Stepwise mutation of a nanobody against UPF0250 protein KA049_00085

The starting design was a 118-residue nanobody (VHH) modelled against UPF0250 protein KA049_00085 from Betaproteobacteria. All structures and effects on binding described here came from computational prediction, and none was measured in a laboratory. Residues are numbered sequentially along each chain, not by an antibody scheme.

Target sequence: MTTPNNPPSALEELMEFPCDFNLKVMGYNQPELVSEVCAIIAANCSDFDPEGNVTTRASSSAKYVALTVMMRAESKAQLDVIYQALHNHPLVKITL

Starting design: QVQLVQSGGGLVQAGGSLRLSCAASVRGSIPDFMGWYRQAPGKQRELVADINIYGKTHYADSGKGRFTISRDNAKNTVYLQMNRLKPEDTAVYYCHAMVMGPDGEEAWGQGTQVTVSS

Predicted starting complex, target first:
Amino acid sequence: MTTPNNPPSALEELMEFPCDFNLKVMGYNQPELVSEVCAIIAANCSDFDPEGNVTTRASSSAKYVALTVMMRAESKAQLDVIYQALHNHPLVKITL
Amino acid sequence: QVQLVQSGGGLVQAGGSLRLSCAASVRGSIPDFMGWYRQAPGKQRELVADINIYGKTHYADSGKGRFTISRDNAKNTVYLQMNRLKPEDTAVYYCHAMVMGPDGEEAWGQGTQVTVSS
Repeated sequence: MTTPNNPPSALEELMEFPCDFNLKVMGYNQPELVSEVCAIIAANCSDFDPEGNVTTRASSSAKYVALTVMMRAESKAQLDVIYQALHNHPLVKITL
Repeated sequence: QVQLVQSGGGLVQAGGSLRLSCAASVRGSIPDFMGWYRQAPGKQRELVADINIYGKTHYADSGKGRFTISRDNAKNTVYLQMNRLKPEDTAVYYCHAMVMGPDGEEAWGQGTQVTVSS
């Protein structure tokens, strides 16, 4: 019943993997935003379905698009890769 | 709900500097990103600069190299330092903030006039 003797990082300490995870991303409302975000997720998640696991909503000004991505998170390392790639994407404003 | 109060602006001669400030209320969530738009007579409102809660910045080409956006998270305030101002920078400047929630809350400041004389 005991976990391994090495405590996880702060993110892993708050989460038990694998788990269902809702990734929230907002970026500029440009044609490529959704497909490029989905490509980052698909490269790092098995069984990701962009048609069934992504919802989008334009901001009130229509200048931004928010994505909610339902994904299966397998590890902190996986999430760190995804967050870093999104952070570096020129169309992405913020990830949560 | 986010409310934005702007300060700064006014009349300045070409080559001069101005600093705009925008304070966000903290009754709810802290804005995930904030920024500045401007609207000159006869033109559409355009992005000038923005900064997210982690400090990632973006600048429109028109002010790149002359304008600097910064954020004080303790005060929930964003600043736009505008140097080497030109007459074409004359516009109403609007603070903008976004909070990512289920409905995505967007807020705009009241606007401040910046006038750059030649």

The nanobody sat across the target's strands and neighbouring loops. Its Phe33 (CDR1) and His96, Met98 and Met100 (CDR3) covered a largely hydrophobic patch that included target Met26, Tyr64, Ile94 and Leu96. In CDR2, Asp50, Asn52, Lys56 and His58 made polar contacts around target Tyr28 and the stretch from His87 to Lys93. Glu106 in CDR3 hydrogen-bonded to target Ser60 and Ser61, while framework residues Tyr37 and Leu47 lay against target Lys63 and Tyr28, respectively. Each step mutated the reference, meaning the best design up to that point.

Step 1 was Met98Ile in CDR3, where the methionine rested on target Met26. Placed in the reference, the mutation shifted predicted binding very unfavorably and was dropped. No reliable pose emerged. A flexible, unbranched side chain may fit against the target's strand in a way that the shorter, β-branched isoleucine cannot.

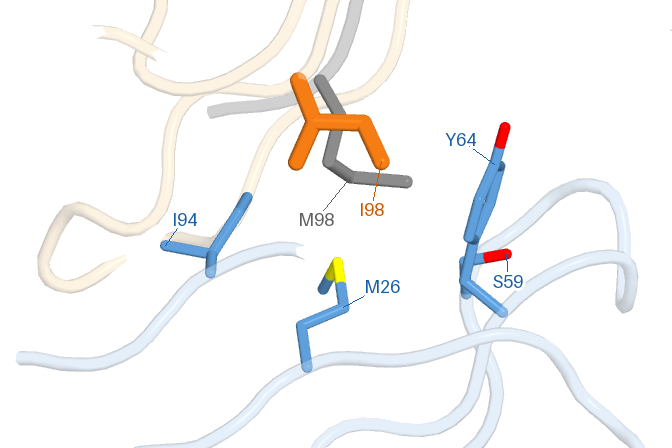
Met98Ile, with the old side chain in gray, the new one in orange, and target Met26, Ser59, Tyr64 and Ile94 in blue. Each close-up shows one of several predicted models, with close polar atoms joined by dashes; only those that persist from model to model count as bonds in the text.

Step 2, Tyr54Phe, removed the hydroxyl from a CDR2 ring that lay against target Ile94. Predicted binding deteriorated versus the reference, so tyrosine stayed. The variant could not be placed with confidence. The hydroxyl may have mattered, although the packing contact alone did not explain why.

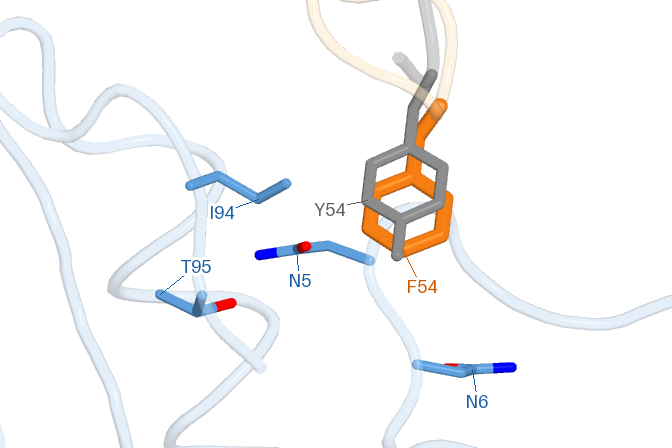
Tyr54Phe, shown with target Asn5, Asn6, Ile94 and Thr95.

Step 3 was Asp32Tyr in CDR1, where the aspartate only grazed target Ile94 and Leu96. In the model, the variant looked like a worse binder than the reference and was set aside. Its position on the target was uncertain. A large ring may have been hard to accommodate, or the acidic group may have been missed.

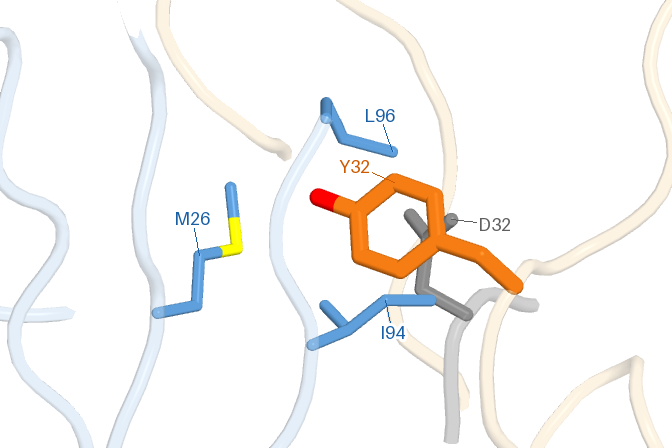
Asp32Tyr, shown with target Met26, Ile94 and Leu96.

Step 4, Asp32Arg, reversed the charge of the same residue at the edge of target Ile94 and Leu96. Versus the reference, it was predicted to bind far worse, and aspartate remained. There was no dependable pose to inspect. A long, positive side chain plausibly suited this hydrophobic edge even less than tyrosine did.

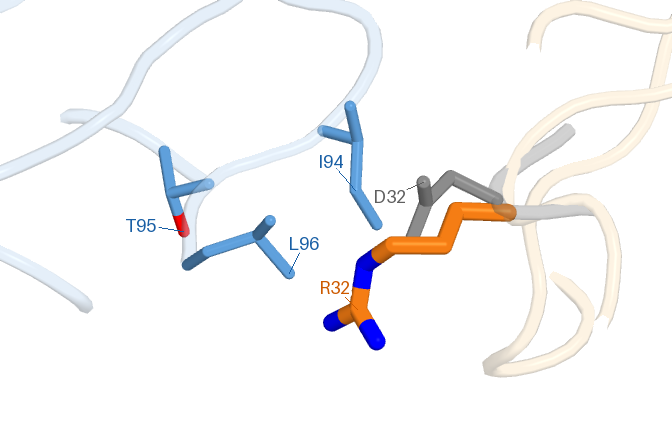
Asp32Arg, with the variant laid onto the earlier pose beside target Ile94, Thr95 and Leu96.

Step 5 introduced Tyr54His at the CDR2 tyrosine resting on target Ile94. The computed verdict for binding was impairment, and the reference stood. The model gave no trustworthy placement. Since neither phenylalanine nor the smaller, more polar histidine could stand in, this design may have needed both the ring and the hydroxyl of tyrosine.

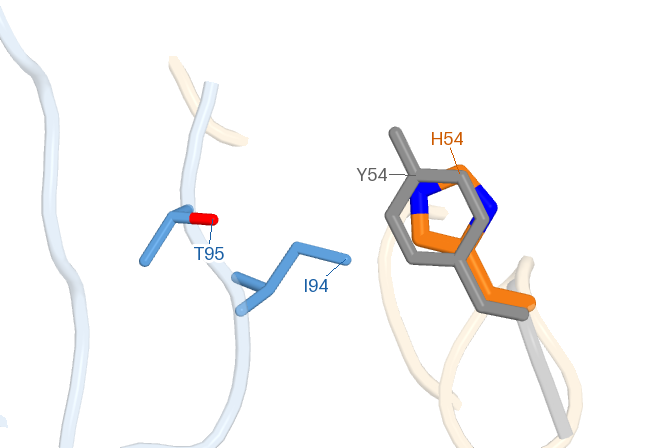
Tyr54His, shown with target Ile94 and Thr95.

Step 6 was Gly104Leu, at a CDR3 glycine that had no consistent contact with the target. The prediction was a large improvement, and the variant became the reference. Leu104 packed against target Ser59 and Ala66, and binder Met98 also reached Ser59. Binder Phe33 lost contact with target Ile94, and binder Asp50 lost its salt bridge to target Lys93. Leucine probably filled open space over the small target side chains, outweighing those losses, and replacing glycine may also have steadied the loop.

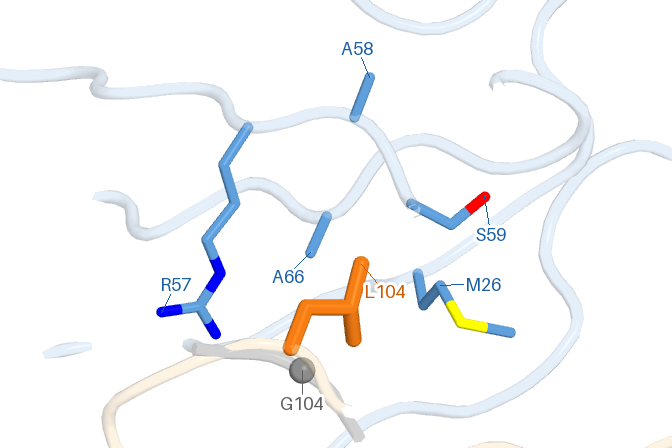
Gly104Leu, shown with target Met26, Arg57, Ala58, Ser59 and Ala66.

Step 7 was Pro102Asp in CDR3, where the proline's backbone hydrogen-bonded to target Arg57. Added to the Leu104 reference, it shifted modelled binding unfavorably and was not kept. The backbone bond survived, but no salt bridge to the arginine appeared, and binder Asp32 lost the packing it had by then on target Ile94. Proline's rigidity was probably worth more to the loop than a complementary charge.

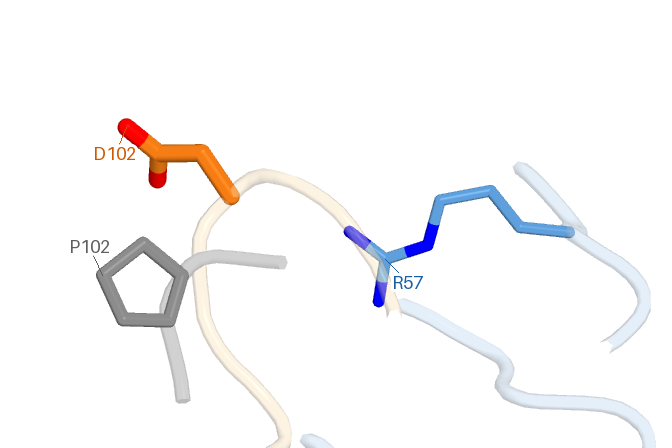
Pro102Asp, shown with target Arg57.

Step 8, Asp50Thr, replaced a CDR2 aspartate that hydrogen-bonded to target Tyr28. Predicted binding deteriorated sharply versus the reference, which was retained. The variant found no convincing pose. Threonine is neutral and holds its oxygen closer to the backbone, so it probably could not reproduce the carboxylate's bond to the tyrosine.

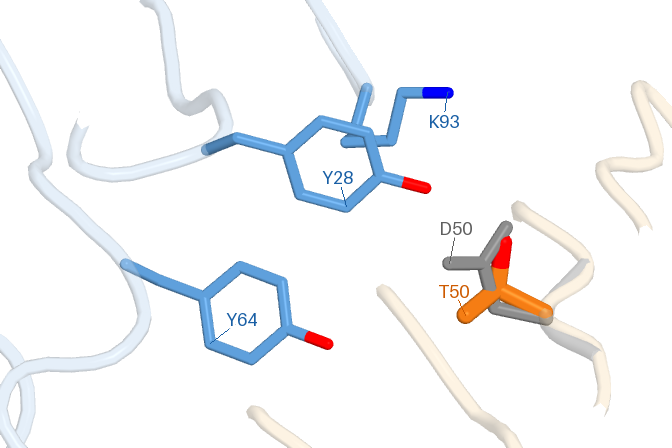
Asp50Thr, with the variant laid onto the earlier pose beside target Tyr28, Tyr64 and Lys93.

Step 9 was Glu106Ser in CDR3. The glutamate hydrogen-bonded to the side chains of target Ser59, Ser60 and Ser61 and to the backbone of the latter two, and it also leaned on Ser61. The modelled variant looked like a far worse binder than the reference and was discarded. Its pose was unreliable, but serine was presumably too short to replace a carboxylate that accepted bonds from across this loop.

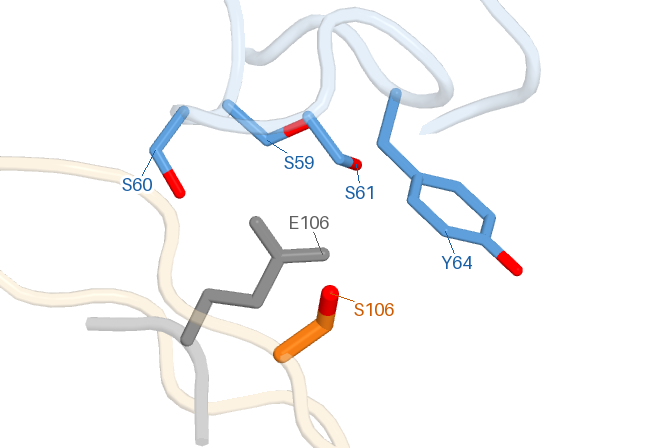
Glu106Ser, shown with target Ser59, Ser60, Ser61 and Tyr64.

Step 10, Glu106Tyr, put a ring in place of the same glutamate in the target's serine loop. Versus the reference, it was computed to bind far worse, so glutamate stayed. Again no pose was secure. With both a small and a large hydroxyl-bearing residue failing, the loop appeared to need the carboxylate itself.

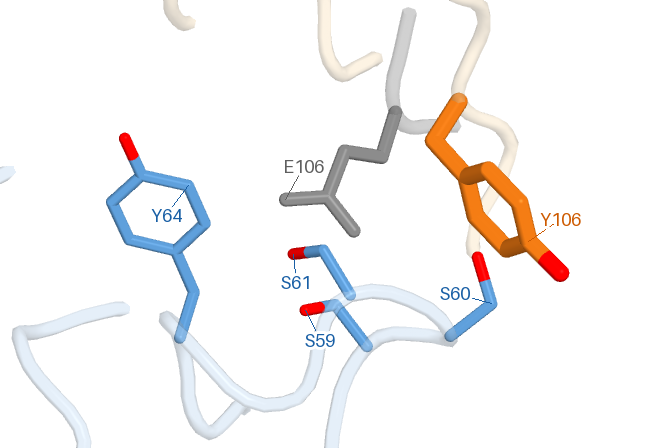
Glu106Tyr, shown with target Ser59, Ser60, Ser61 and Tyr64.

Step 11 introduced Phe33Tyr in CDR1, where the ring contacted target Met26, Tyr64 and Lys93. The predicted verdict for binding was essentially no change, and the reference kept phenylalanine. The nanobody took a different pose, with Tyr33 against target Ile94 and Leu96 and hydrogen-bonded to the backbone of target Thr95. The hydroxyl may have favored an arrangement that gave it a polar partner, so the similar outcome did not mean a similar interface.

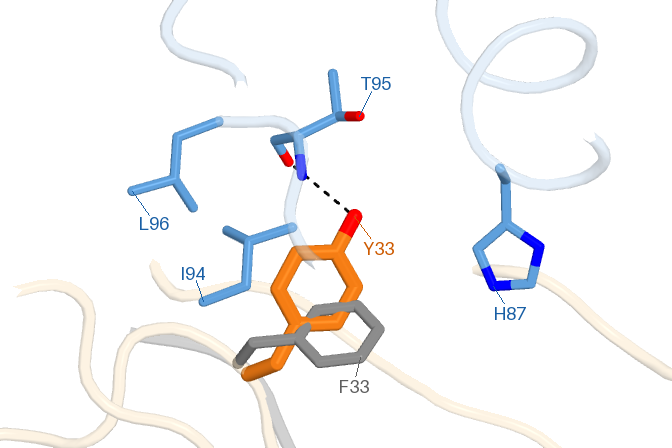
Phe33Tyr, with the old binder laid onto the new pose beside target His87, Ile94, Thr95 and Leu96.

Step 12 was Asp32Ile, at the CDR1 aspartate that now rested on target Ile94. The model pointed to impaired binding, and the mutation was dropped. Ile32 kept that contact and binder Asp50 regained its salt bridge to target Lys93, but binder Met100 came away from target Lys24, Val25 and Met26. That loss in CDR3 probably outweighed the gain. Together with the tyrosine and arginine results, it suggested that aspartate helped by supporting the arrangement of the binder's loops.

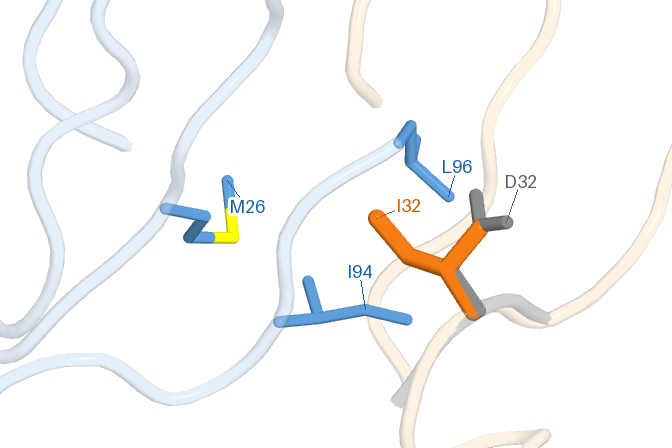
Asp32Ile, with the old binder laid onto the new pose beside target Met26, Ile94 and Leu96.

Step 13, Phe33Leu, exchanged the ring lying on target Met26, Tyr64 and Lys93 for a smaller aliphatic side chain. Placed in the reference, it shifted predicted binding favorably and was carried forward with Leu104. Leu33 touched target Tyr64, Lys93 and Ile94, giving up Met26. Binder Asp50 recovered its salt bridge to target Lys93, binder Lys56 gained a bond to the backbone of target His89, and binder Met100 reached target Ile94, while binder Asn52 and Tyr54 stopped packing on that isoleucine. The smaller residue may have let its neighbours settle more comfortably onto the target.

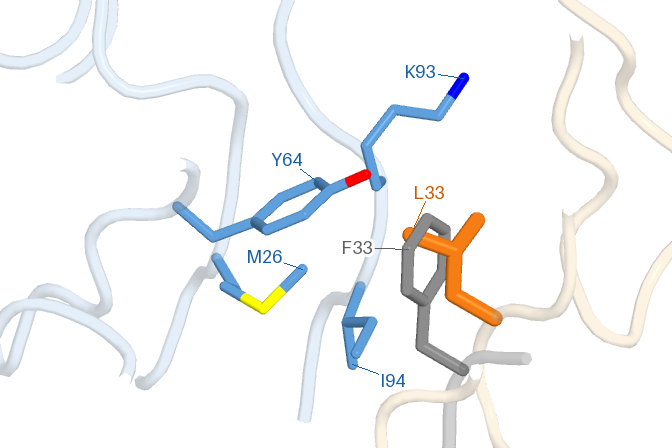
Phe33Leu, shown with target Met26, Tyr64, Lys93 and Ile94.

Step 14 was Leu104Ile, at the leucine covering target Ser59 and Ala66. Computed binding deteriorated versus the new reference, and leucine stayed. Ile104 still touched target Ala66 but traded Ser59 for Met26 and Arg57. As the two residues are alike in size and hydrophobicity, the position of the branch probably decided the fit.

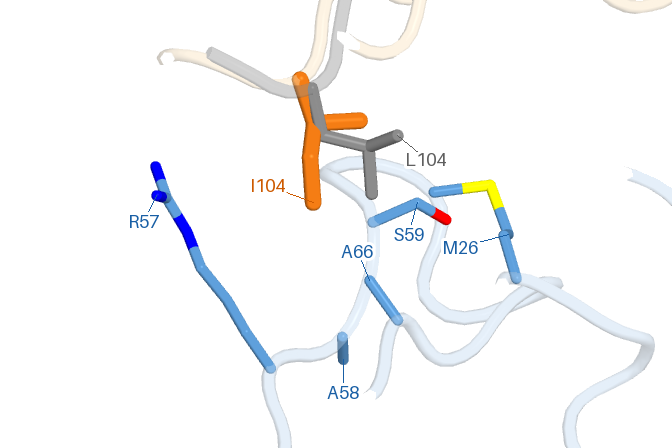
Leu104Ile, shown with target Met26, Arg57, Ala58, Ser59 and Ala66.

Step 15 was Lys56Arg in CDR2, where the lysine hydrogen-bonded to the backbone of target His87, His89 and Val92. Versus the reference, it was predicted to bind about equally well, and lysine was retained. Arginine kept the bonds to His87 and His89 but not to Val92. Either positive donor seemed able to serve the backbone carbonyls at the end of this target helix.

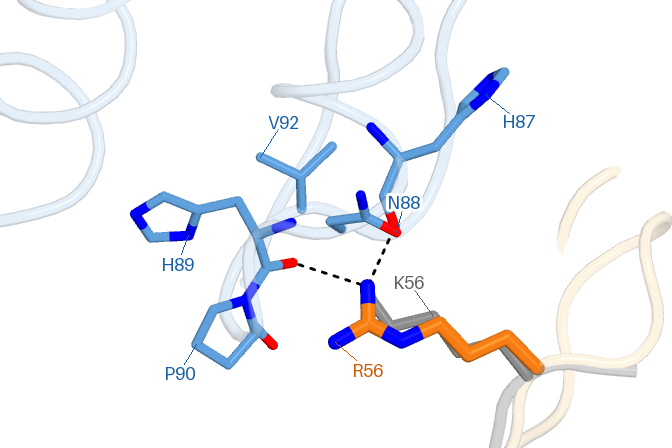
Lys56Arg, shown with target His87, Asn88, His89, Pro90 and Val92.

Step 16, Asp103Phe, changed a CDR3 aspartate that only brushed target Arg57. In the prediction, the variant looked like a far worse binder than the reference and was set aside. It had no reliable pose, and so faint an original contact did not explain so large a loss. The aspartate may have supported the loop's turn or offered a longer-range attraction to the arginine.

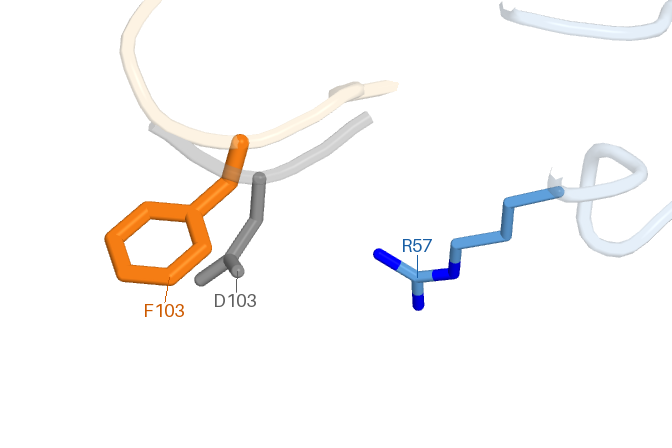
Asp103Phe, shown with target Arg57.

Step 17 introduced Asp50Asn at the aspartate that now both hydrogen-bonded to target Tyr28 and formed a salt bridge with target Lys93. The modelled verdict for binding was impairment, and the reference stood. The pose changed, leaving Asn50 in only glancing contact with target His87. Asparagine keeps roughly the shape of aspartate without its charge, so this result, like that for threonine, suggested a need for the carboxylate.

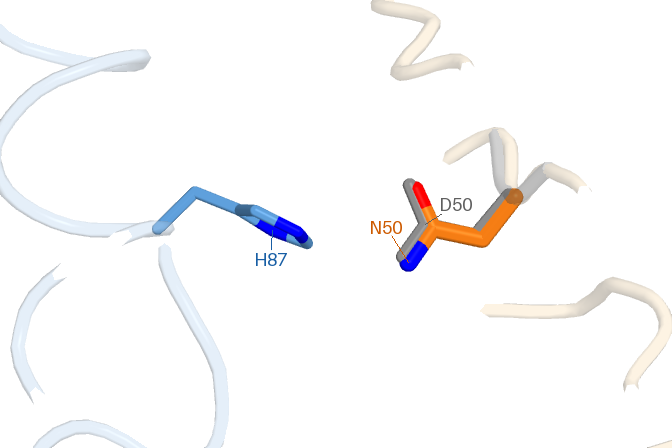
Asp50Asn, with the old binder laid onto the new pose beside target His87.

The best design overall carried Gly104Leu and Phe33Leu. It was predicted to bind far better than the starting design, and its interface was modelled with confidence.

Final design: QVQLVQSGGGLVQAGGSLRLSCAASVRGSIPDLMGWYRQAPGKQRELVADINIYGKTHYADSGKGRFTISRDNAKNTVYLQMNRLKPEDTAVYYCHAMVMGPDLEEAWGQGTQVTVSS

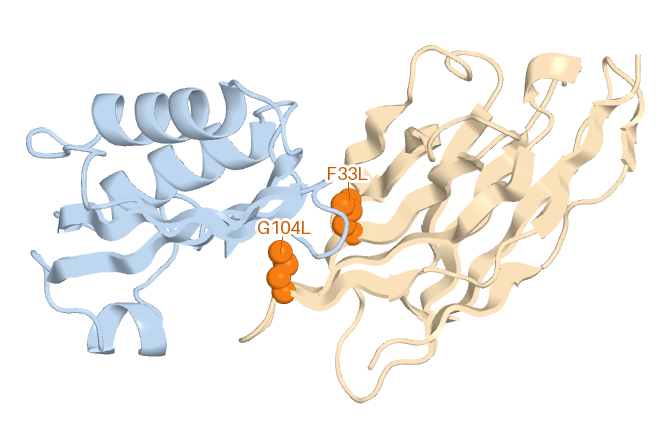
The whole final complex, with the target in pale blue, the binder in pale orange, and the Leu33 and Leu104 side chains as orange spheres.

The predictions favored a binder that covered the target's strands with hydrophobic side chains of the appropriate shape. Leucine at binder position 104, over target Ser59 and Ala66, gave the largest gain. Leucine at position 33, against target Tyr64, Lys93 and Ile94, was preferred to an aromatic ring. Binder Met98 lay on target Met26, and binder Met100, which was never varied, spanned target Lys24 to Met26, Ile94 and Leu96. Hydrophobicity alone was not enough, since isoleucine was disfavored at binder positions 32, 98 and 104.

Around that core, the predictions favored charged anchors on the binder: glutamate at 106 for the target's Ser59 to Ser61 loop, aspartate at 50 for target Tyr28 and Lys93, and lysine or arginine at 56 for the backbone around target His87 and His89. They argued against neutral replacements for either acid, against exchanging binder Pro102 for aspartate or Tyr54 for another ring, and against bulky residues in place of binder Asp32 or Asp103, even though those aspartates had little direct contact with the target.